A phenylalanine sits among the surface loops of a low-complexity protein from Nostocales, in a site it shares with isoleucines, methionines, a tyrosine and several acidic residues. That protein is our target, and an 85-residue minibinder meets it with its first and third helices.

Target sequence: MEVNELLRRYQEGERDFKGVILIGCYLTEINLSGANLQRASLSEVDLSRANLVGTDLTEASLIRAKLTGANLTGANLSGANLFEAKLTGATLDGAELKMADLIDADFTAASLQGANLYGAYMMGTLLQGVIMPDGTIHC

Starting binder: SKPREGETRVELLKRRAKARTKRSFKRSYKKLKRLIKKVKPTEAEKEKLRALMKEFEDLAADDDSDDKDMMNVLKAIVEIWEKNA

Predicted complex (target, then binder):
């Protein structure tokens, strides 16, 4: 799907983008809040500073995606693949990350306050300066 | 990598992204192998690790392997490491 078509459909009130293919797309500062992106192919997408509040990203592929400074408050990332994703400075407050693949992801300075990390794979995840689910700061 | 005959732009981008992902999986696998040496798995876990490492290496050598299969093998090795770390 082309980025301009995605924007047009979203602006017209569409929220169902389940399984959409946007690999490598430039989506900086896009507003997709409340969208259904279940099982979307978002590998290497640039979603820096995007509004993803309440977005359903369950089982999406976000391998090597840029989410720097993105707002993922209340997003559902359960089972999502965030392998080597960049979430530097992102807000994931209250996000669901149950069983997510976070191997080698960069959460430096992100907030995970109230997030659910049950069963997430976190080998090599960078957590410097992260606000953890309990509100403490990871060093 | 160069475009292949008949390959669309989207197909090219997917193939390039797949190649970069495979290289990244290989880097994480190398790191994980070093971490596994620092823990003491059970004999049953050692046997399973040998099979998983062979499977990963076979998938890594196969240009047509699925990223999901490679990721699943990495996750299985990570589970053994986490249990013993």
């Amino acid at each position: 799907m082309e980025v301009n078509e995605l924007l047009r459909r979203y602006q017209e009130g569409e929220r169902d983008f389940k399984g959409v293919i946007l690999i490598g797309c430039y989506l900086t500062e896009i507003n997709l809040s409340g969208a259904n992106l279940q099982r979307a192919s978002l590998s290497e997408v640039d979603l820096s500073r995007a509004n993803l509040v309440g977005t359903d990203l369950t089982e999406a592929s976000l391998i090597r995606a840029k989410l720097t400074g993105a707002n993922l408050t209340g997003a559902n990332l359960s089972g999502a693949n965030l392998f080597e994703a960049k979430l530097t400075g992102a807000t994931l407050d209250g996000a669901e990350l149950k069983m997510a693949d976070l191997i080698d992801a960069d959460f430096t300075a992100a907030s995970l306050q109230g997030a659910n990390l049950y069963g997430a794979y976190m080998m090599g995840t960078l957590l410097q300066g992260v606000i953890m689910p309990d509100g403490t700061i990871h060093c | 990598s160069k475009p292949r005959e008949g390959e669309t732009r989207v197909e090219l981008l997917k193939r390039r992204a797949k190649a970069r992902t495979k290289r990244s999986f290989k880097r994480s696998y190398k790191k994980l192998k070093r971490l596994i040496k620092k823990v003491k798995p059970t004999e049953a876990e050692k046997e399973k690790l040998r099979a998983l490492m062979k499977e990963f290496e076979d998938l890594a050598a196969d240009d047509d392997s699925d990223d999901k299969d490679m990721m699943n093998v990495l996750k299985a090795i990570v589970e053994i490491w986490e249990k013993n770390a």

Every structure and binding outcome here comes from a computer prediction, and none has been measured. Each mutant is built on the running best, initially the starting binder, and judged against it. Substitutions are always in the binder.

Q: E82, on helix 3, only grazes the target's M122 and M123. What does E82->D do?

A: Predicted affinity is essentially unchanged, so the starting binder stays. The shorter aspartate has no lasting contact with the target, suggesting that glutamate contributes little here.

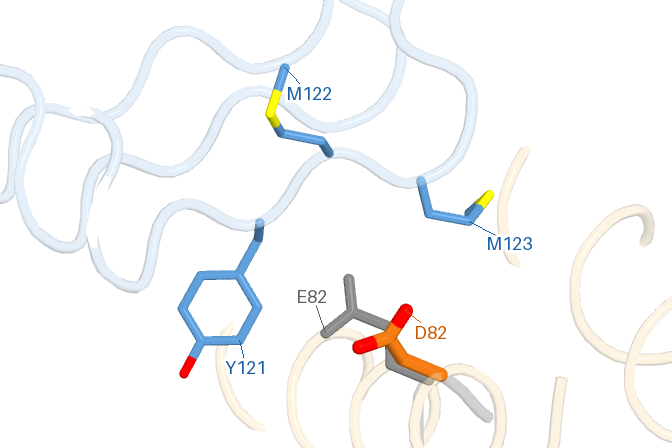
E82->D near the target's Y121, M122 and M123, with the old side chain in gray, the new one in orange and target residues in blue. Dashes in these pictures mark polar contacts in a single prediction; the discussion ignores those that don't recur across predictions.

Q: F25, on helix 1, rests against the target's phenylalanine, F83. What happens with F25->A?

A: The modelled interface deteriorates sharply, and the mutant is dropped. The binder can no longer be placed reliably. Alanine is probably too small to maintain the hydrophobic contact with F83.

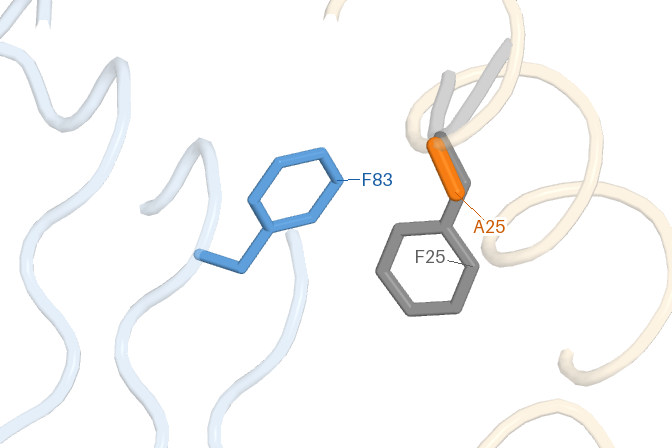
F25->A beside the target's F83, overlaid on the earlier design's pose.

Q: S24 hydrogen-bonds to the target's R64 and E84 and touches F83, while M71 lies against the target's F83, D101 and I103. How do S24->W and M71->R fare together?

A: Predicted affinity decreases steeply, and no convincing bound arrangement emerges. Tryptophan may crowd a tight polar spot, or arginine may put charge against hydrophobic surface, but the pair cannot be untangled.

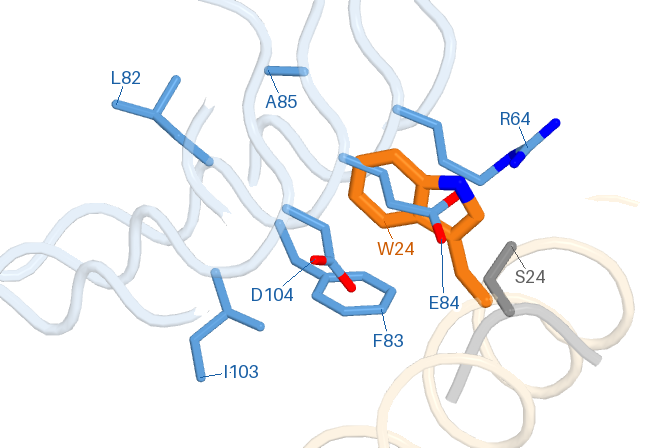
S24->W among the target's R64, F83 and E84, overlaid on the earlier design's pose.

Q: K31 forms a salt bridge with the target's D104. What comes of K31->Y?

A: A large decrease in predicted affinity follows, with the binder's position left uncertain. Tyrosine has no positive charge to offer D104, so losing the salt bridge is a plausible cause.

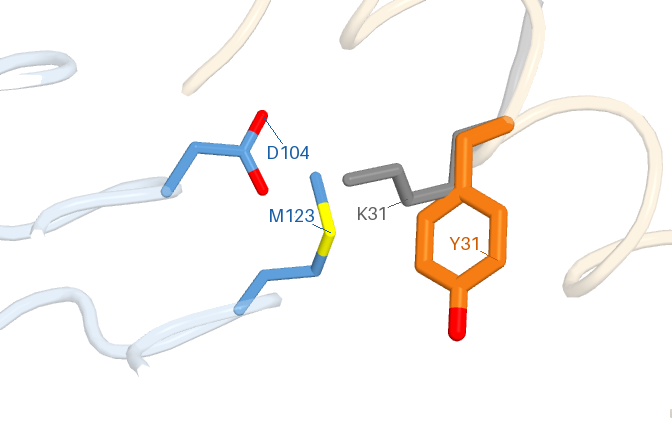
K31->Y near the target's D104 and M123, overlaid on the earlier design's pose.

Q: E82 still just brushes the target's M122 and M123. What about E82->Q?

A: The modelled interface improves greatly, and this mutant becomes the running best. Q82 hydrogen-bonds to the backbone of the target's A120 and M122. Glutamine keeps glutamate's reach but sheds the charge and can donate hydrogen bonds, which likely suits exposed backbone.

Elsewhere, K31 gains contact with the target's M123, and L74 and V78 replace M71 against the target's I103. K75 loses its salt bridge to the target's D101, and E79 its hydrogen bond to the target's Y121.

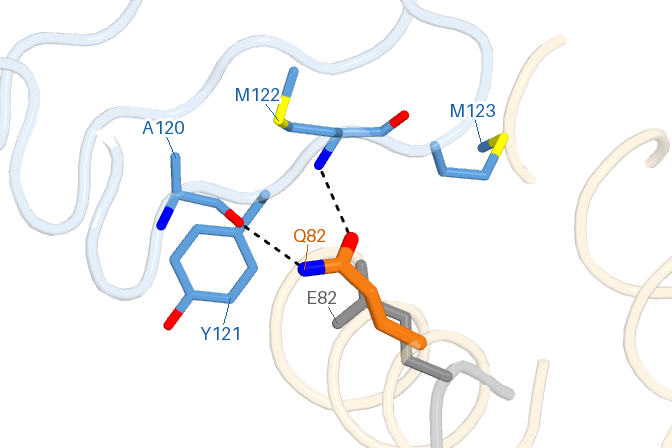
E82->Q alongside the target's A120, Y121, M122 and M123.

Q: K14 lies across the target's I21 and I23, and L32 touches the target's M123. What do K14->L and L32->R do together?

A: Predicted affinity decreases markedly, and neither is kept. L14 touches only I23, while R32 retains M123 and forms a salt bridge with the target's D104. E79 regains its bond to the target's Y121, but the binder's T21, R27 and S28 lose their links to I63, E84 and D104, respectively. Helix 1 may be sitting less well, and either substitution could be responsible.

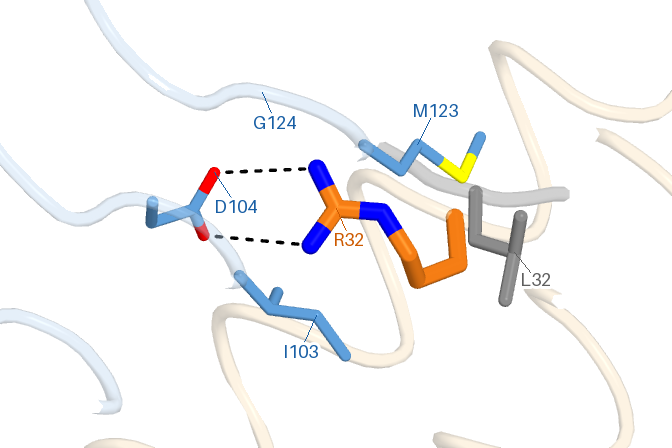
L32->R near the target's I103, D104 and M123.

Q: Q82 hydrogen-bonds to the target backbone at A120 and M122. How does Q82->H compare?

A: The modelled interface deteriorates badly. Histidine finds no stable contact, and L74 and V78 leave the target's I103 as M71 returns to it. A rigid ring probably cannot put its polar atoms where glutamine does.

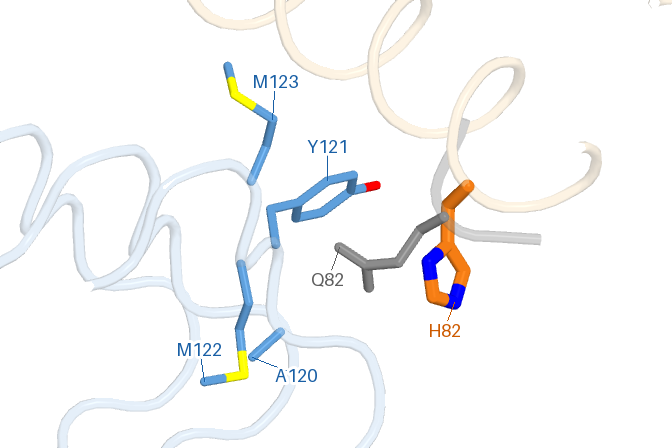
Q82->H beside the target's A120 through M123.

Q: Starting from the same glutamine and its backbone bonds, what does Q82->R do?

A: It greatly decreases predicted affinity and leaves no trustworthy placement. Arginine can donate hydrogen bonds, but its length and charge may be a poor match for this loop.

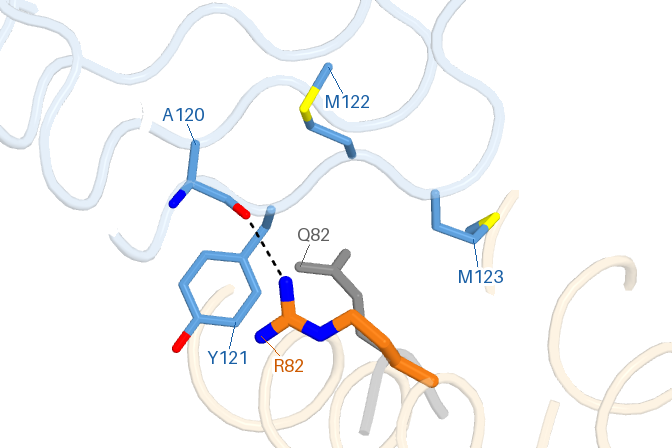
Q82->R beside the target's A120 through M123.

Q: S24 contacts the target's R64, F83 and E84, and M71 now touches the target's F83 and D101. What follows from S24->N with M71->F?

A: The modelled interface deteriorates substantially. N24 keeps F83 and E84 but loses the hydrogen bond to R64, while F71 adds contact with the target's N81 and I103. K75 recovers its salt bridge to D101, and L74 leaves I103. Larger side chains may crowd the area around F83, though neither can be singled out.

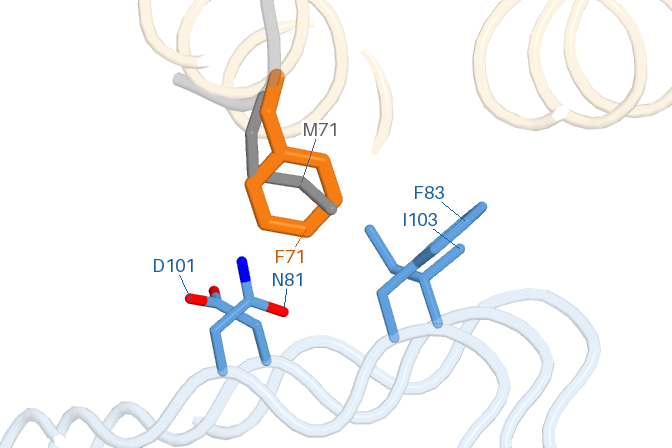
M71->F among the target's N81, F83, D101 and I103.

Q: K75 rests on the target's D101 and Y121. How does K75->F fare?

A: Predicted affinity decreases sharply, and the binder has no well-defined position. A flexible, positively charged side chain probably suits the acidic D101 better than an aromatic ring does.

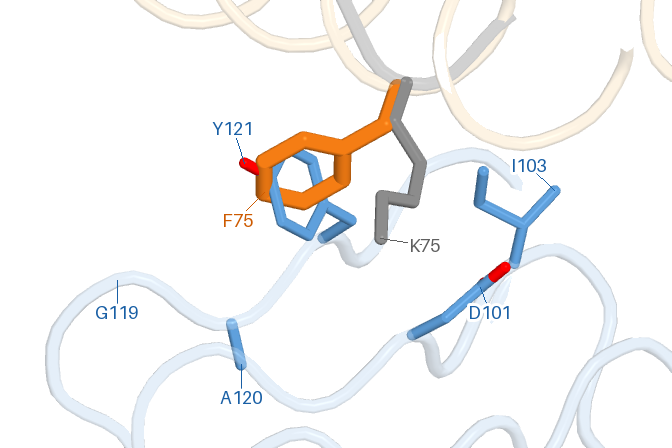
K75->F near the target's D101 and Y121, overlaid on the earlier design's pose.

Q: K14 touches the target's I21 and I23. What does K14->L do alone?

A: Even alone, it brings a large decrease in predicted affinity. Leucine keeps I23 and loses I21, with no other contacts changing. That hardly explains so big an effect, but it does mean the earlier paired result cannot be pinned on L32->R.

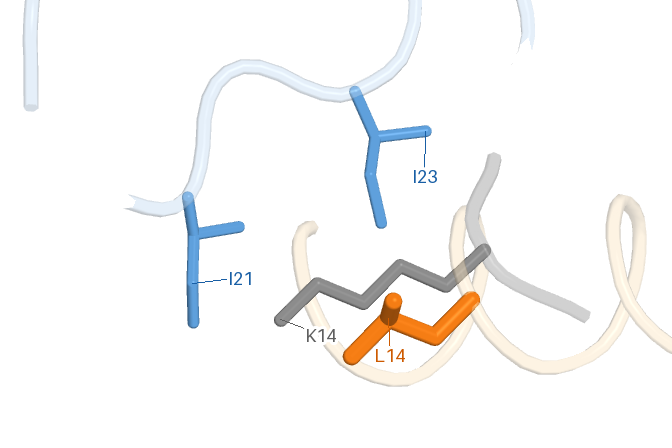
K14->L next to the target's I21 and I23.

Q: R20 forms a salt bridge with the target's E44, yet also sits near the target's positively charged R64. What happens with R20->D?

A: The modelled interface deteriorates. Aspartate loses the packing and salt bridge with E44 and places a negative charge nearby, presumably turning attraction into repulsion.

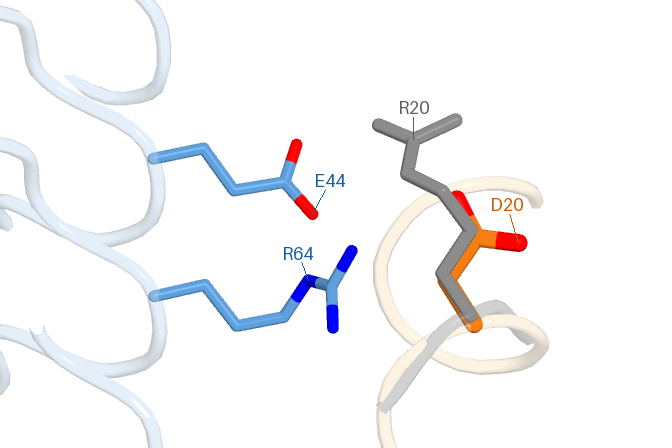
R20->D with the target's E44 and R64.

Q: In the running best, E79 makes only glancing contact with the target's Y121. What does E79->Q do?

A: Predicted affinity holds about level, and the substitution is not carried forward. Glutamine skims Y121 just as lightly, so removing the charge seems to matter little in itself.

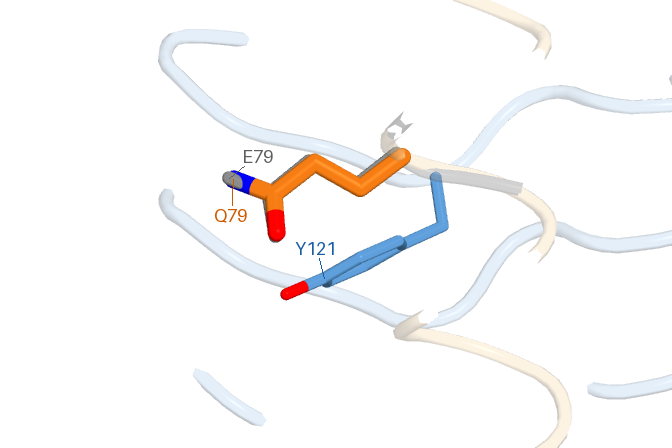
E79->Q beside the target's Y121.

Q: Back at Q82, with its bonds to the backbone of the target's A120 and M122, what comes of Q82->F?

A: The modelled interface deteriorates severely, with no dependable bound structure. A phenylalanine side chain cannot make those hydrogen bonds, and its bulk apparently offers no compensation.

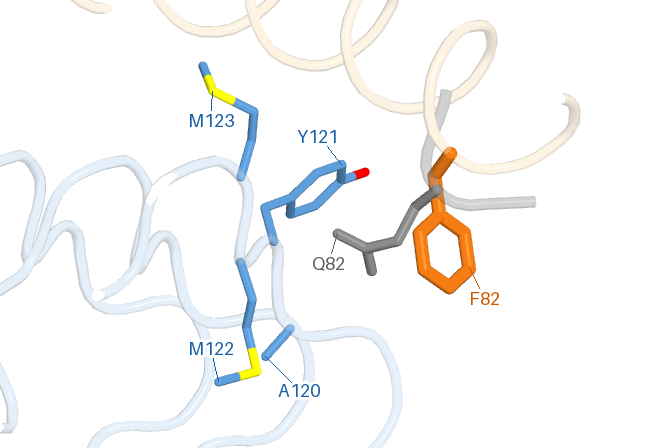
Q82->F beside the target's A120 through M123.

Q: K14 rests on the target's I21 and I23, and E79 scarcely reaches the target's Y121. How do K14->E and E79->R fare together?

A: Predicted affinity increases, and both enter the running best. R79 lies against the target's G119 and Y121, hydrogen-bonding to Y121 and the G119 backbone. E14 touches only I23, and L74 slips off the target's I103.

Arginine's reach is an appealing explanation, but neither substitution is tested alone. Since E14 gives up I21 just as L14 does, that loss is unlikely to be the whole story for leucine.

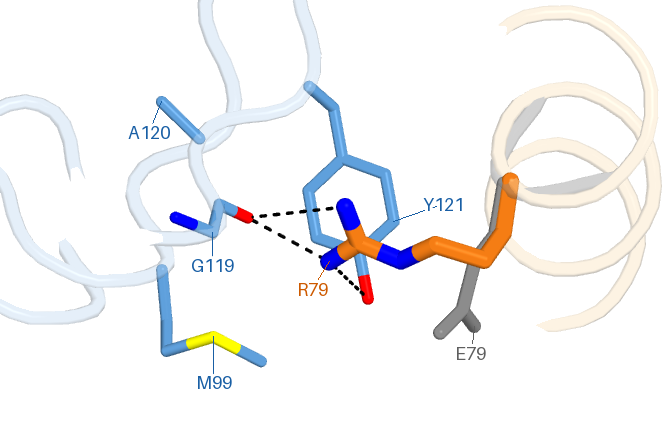
E79->R near the target's M99, G119, A120 and Y121.

Q: In this running best, K75 leans on the target's Y121. What does K75->M do?

A: Predicted affinity decreases greatly, so lysine stays. Methionine touches both Y121 and the target's D101, so lost packing is no explanation. Like phenylalanine, it removes a positive charge near D101, which may matter even without a steady salt bridge.

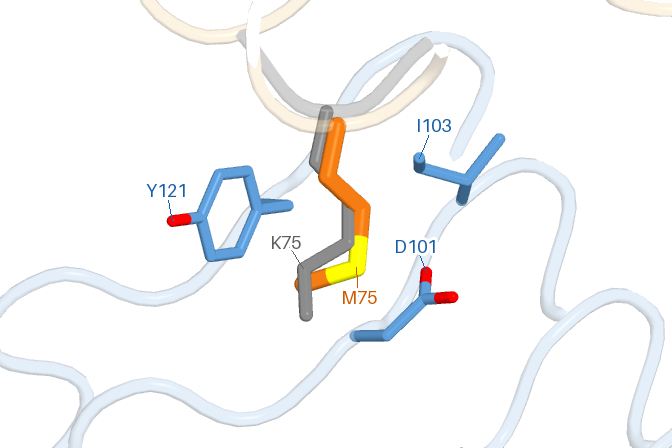
K75->M among the target's D101, I103 and Y121.

Q: F25 still sits against the target's F83. What happens with F25->V?

A: The modelled interface improves, making this the running best. Valine keeps the F83 contact, M71 and L74 gain the target's I63 and I103, respectively, and S24 loses its bond to the target's R64. Valine may supply the hydrophobic bulk that alanine lacks while letting the helices settle better than phenylalanine allows.

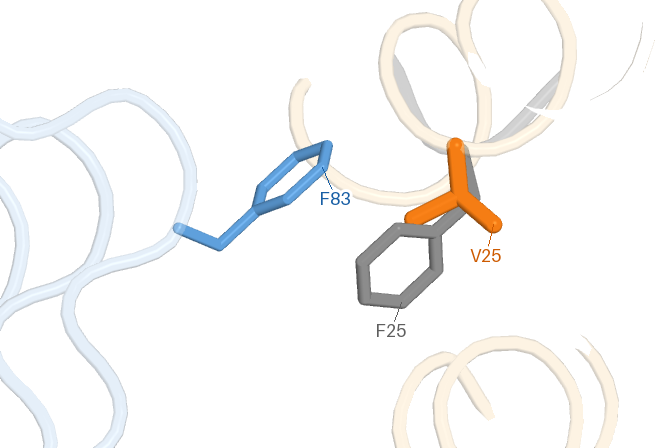
F25->V next to the target's F83.

The best design overall carries K14->E, F25->V, E79->R and E82->Q, and its predicted affinity is far above that of the starting binder, with a confidently modelled interface.

Final binder: SKPREGETRVELLERRAKARTKRSVKRSYKKLKRLIKKVKPTEAEKEKLRALMKEFEDLAADDDSDDKDMMNVLKAIVRIWQKNA

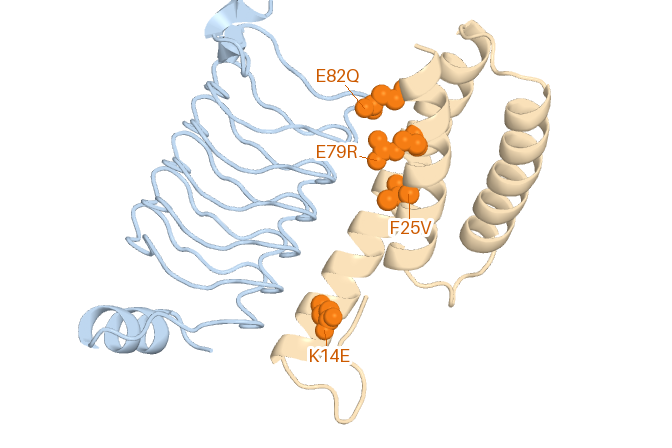
The final complex, with the target in pale blue, the binder in pale orange and side chains that differ from the start as orange spheres.

So what does this target want? The predictions favor a hydrophobic center, with the binder's S24, V25, S28 and M71 around the target's F83, L74 and V78 on its I103, and L32, L35, V78 and W81 on its M123. At binder position 25, valine is preferred to phenylalanine, while alanine appears too small. Enlarging positions 24 and 71 together is disfavored.

Around that center, they favor positive side chains facing the target's acids: binder R20 at E44, R27 at E84, K31 at D104 and K75 near D101. R27 is never varied, but each substitution that removes one of the other charges lowers predicted affinity.

Along the target loop from G119 to M122, they favor side chains that hydrogen-bond to backbone. The clearest preference is glutamine at binder position 82, well ahead of the acids, histidine, arginine and phenylalanine. Arginine at 79 reaches the same loop and is favored in combination with glutamate at 14, a position where leucine is best avoided despite the target's nearby isoleucines.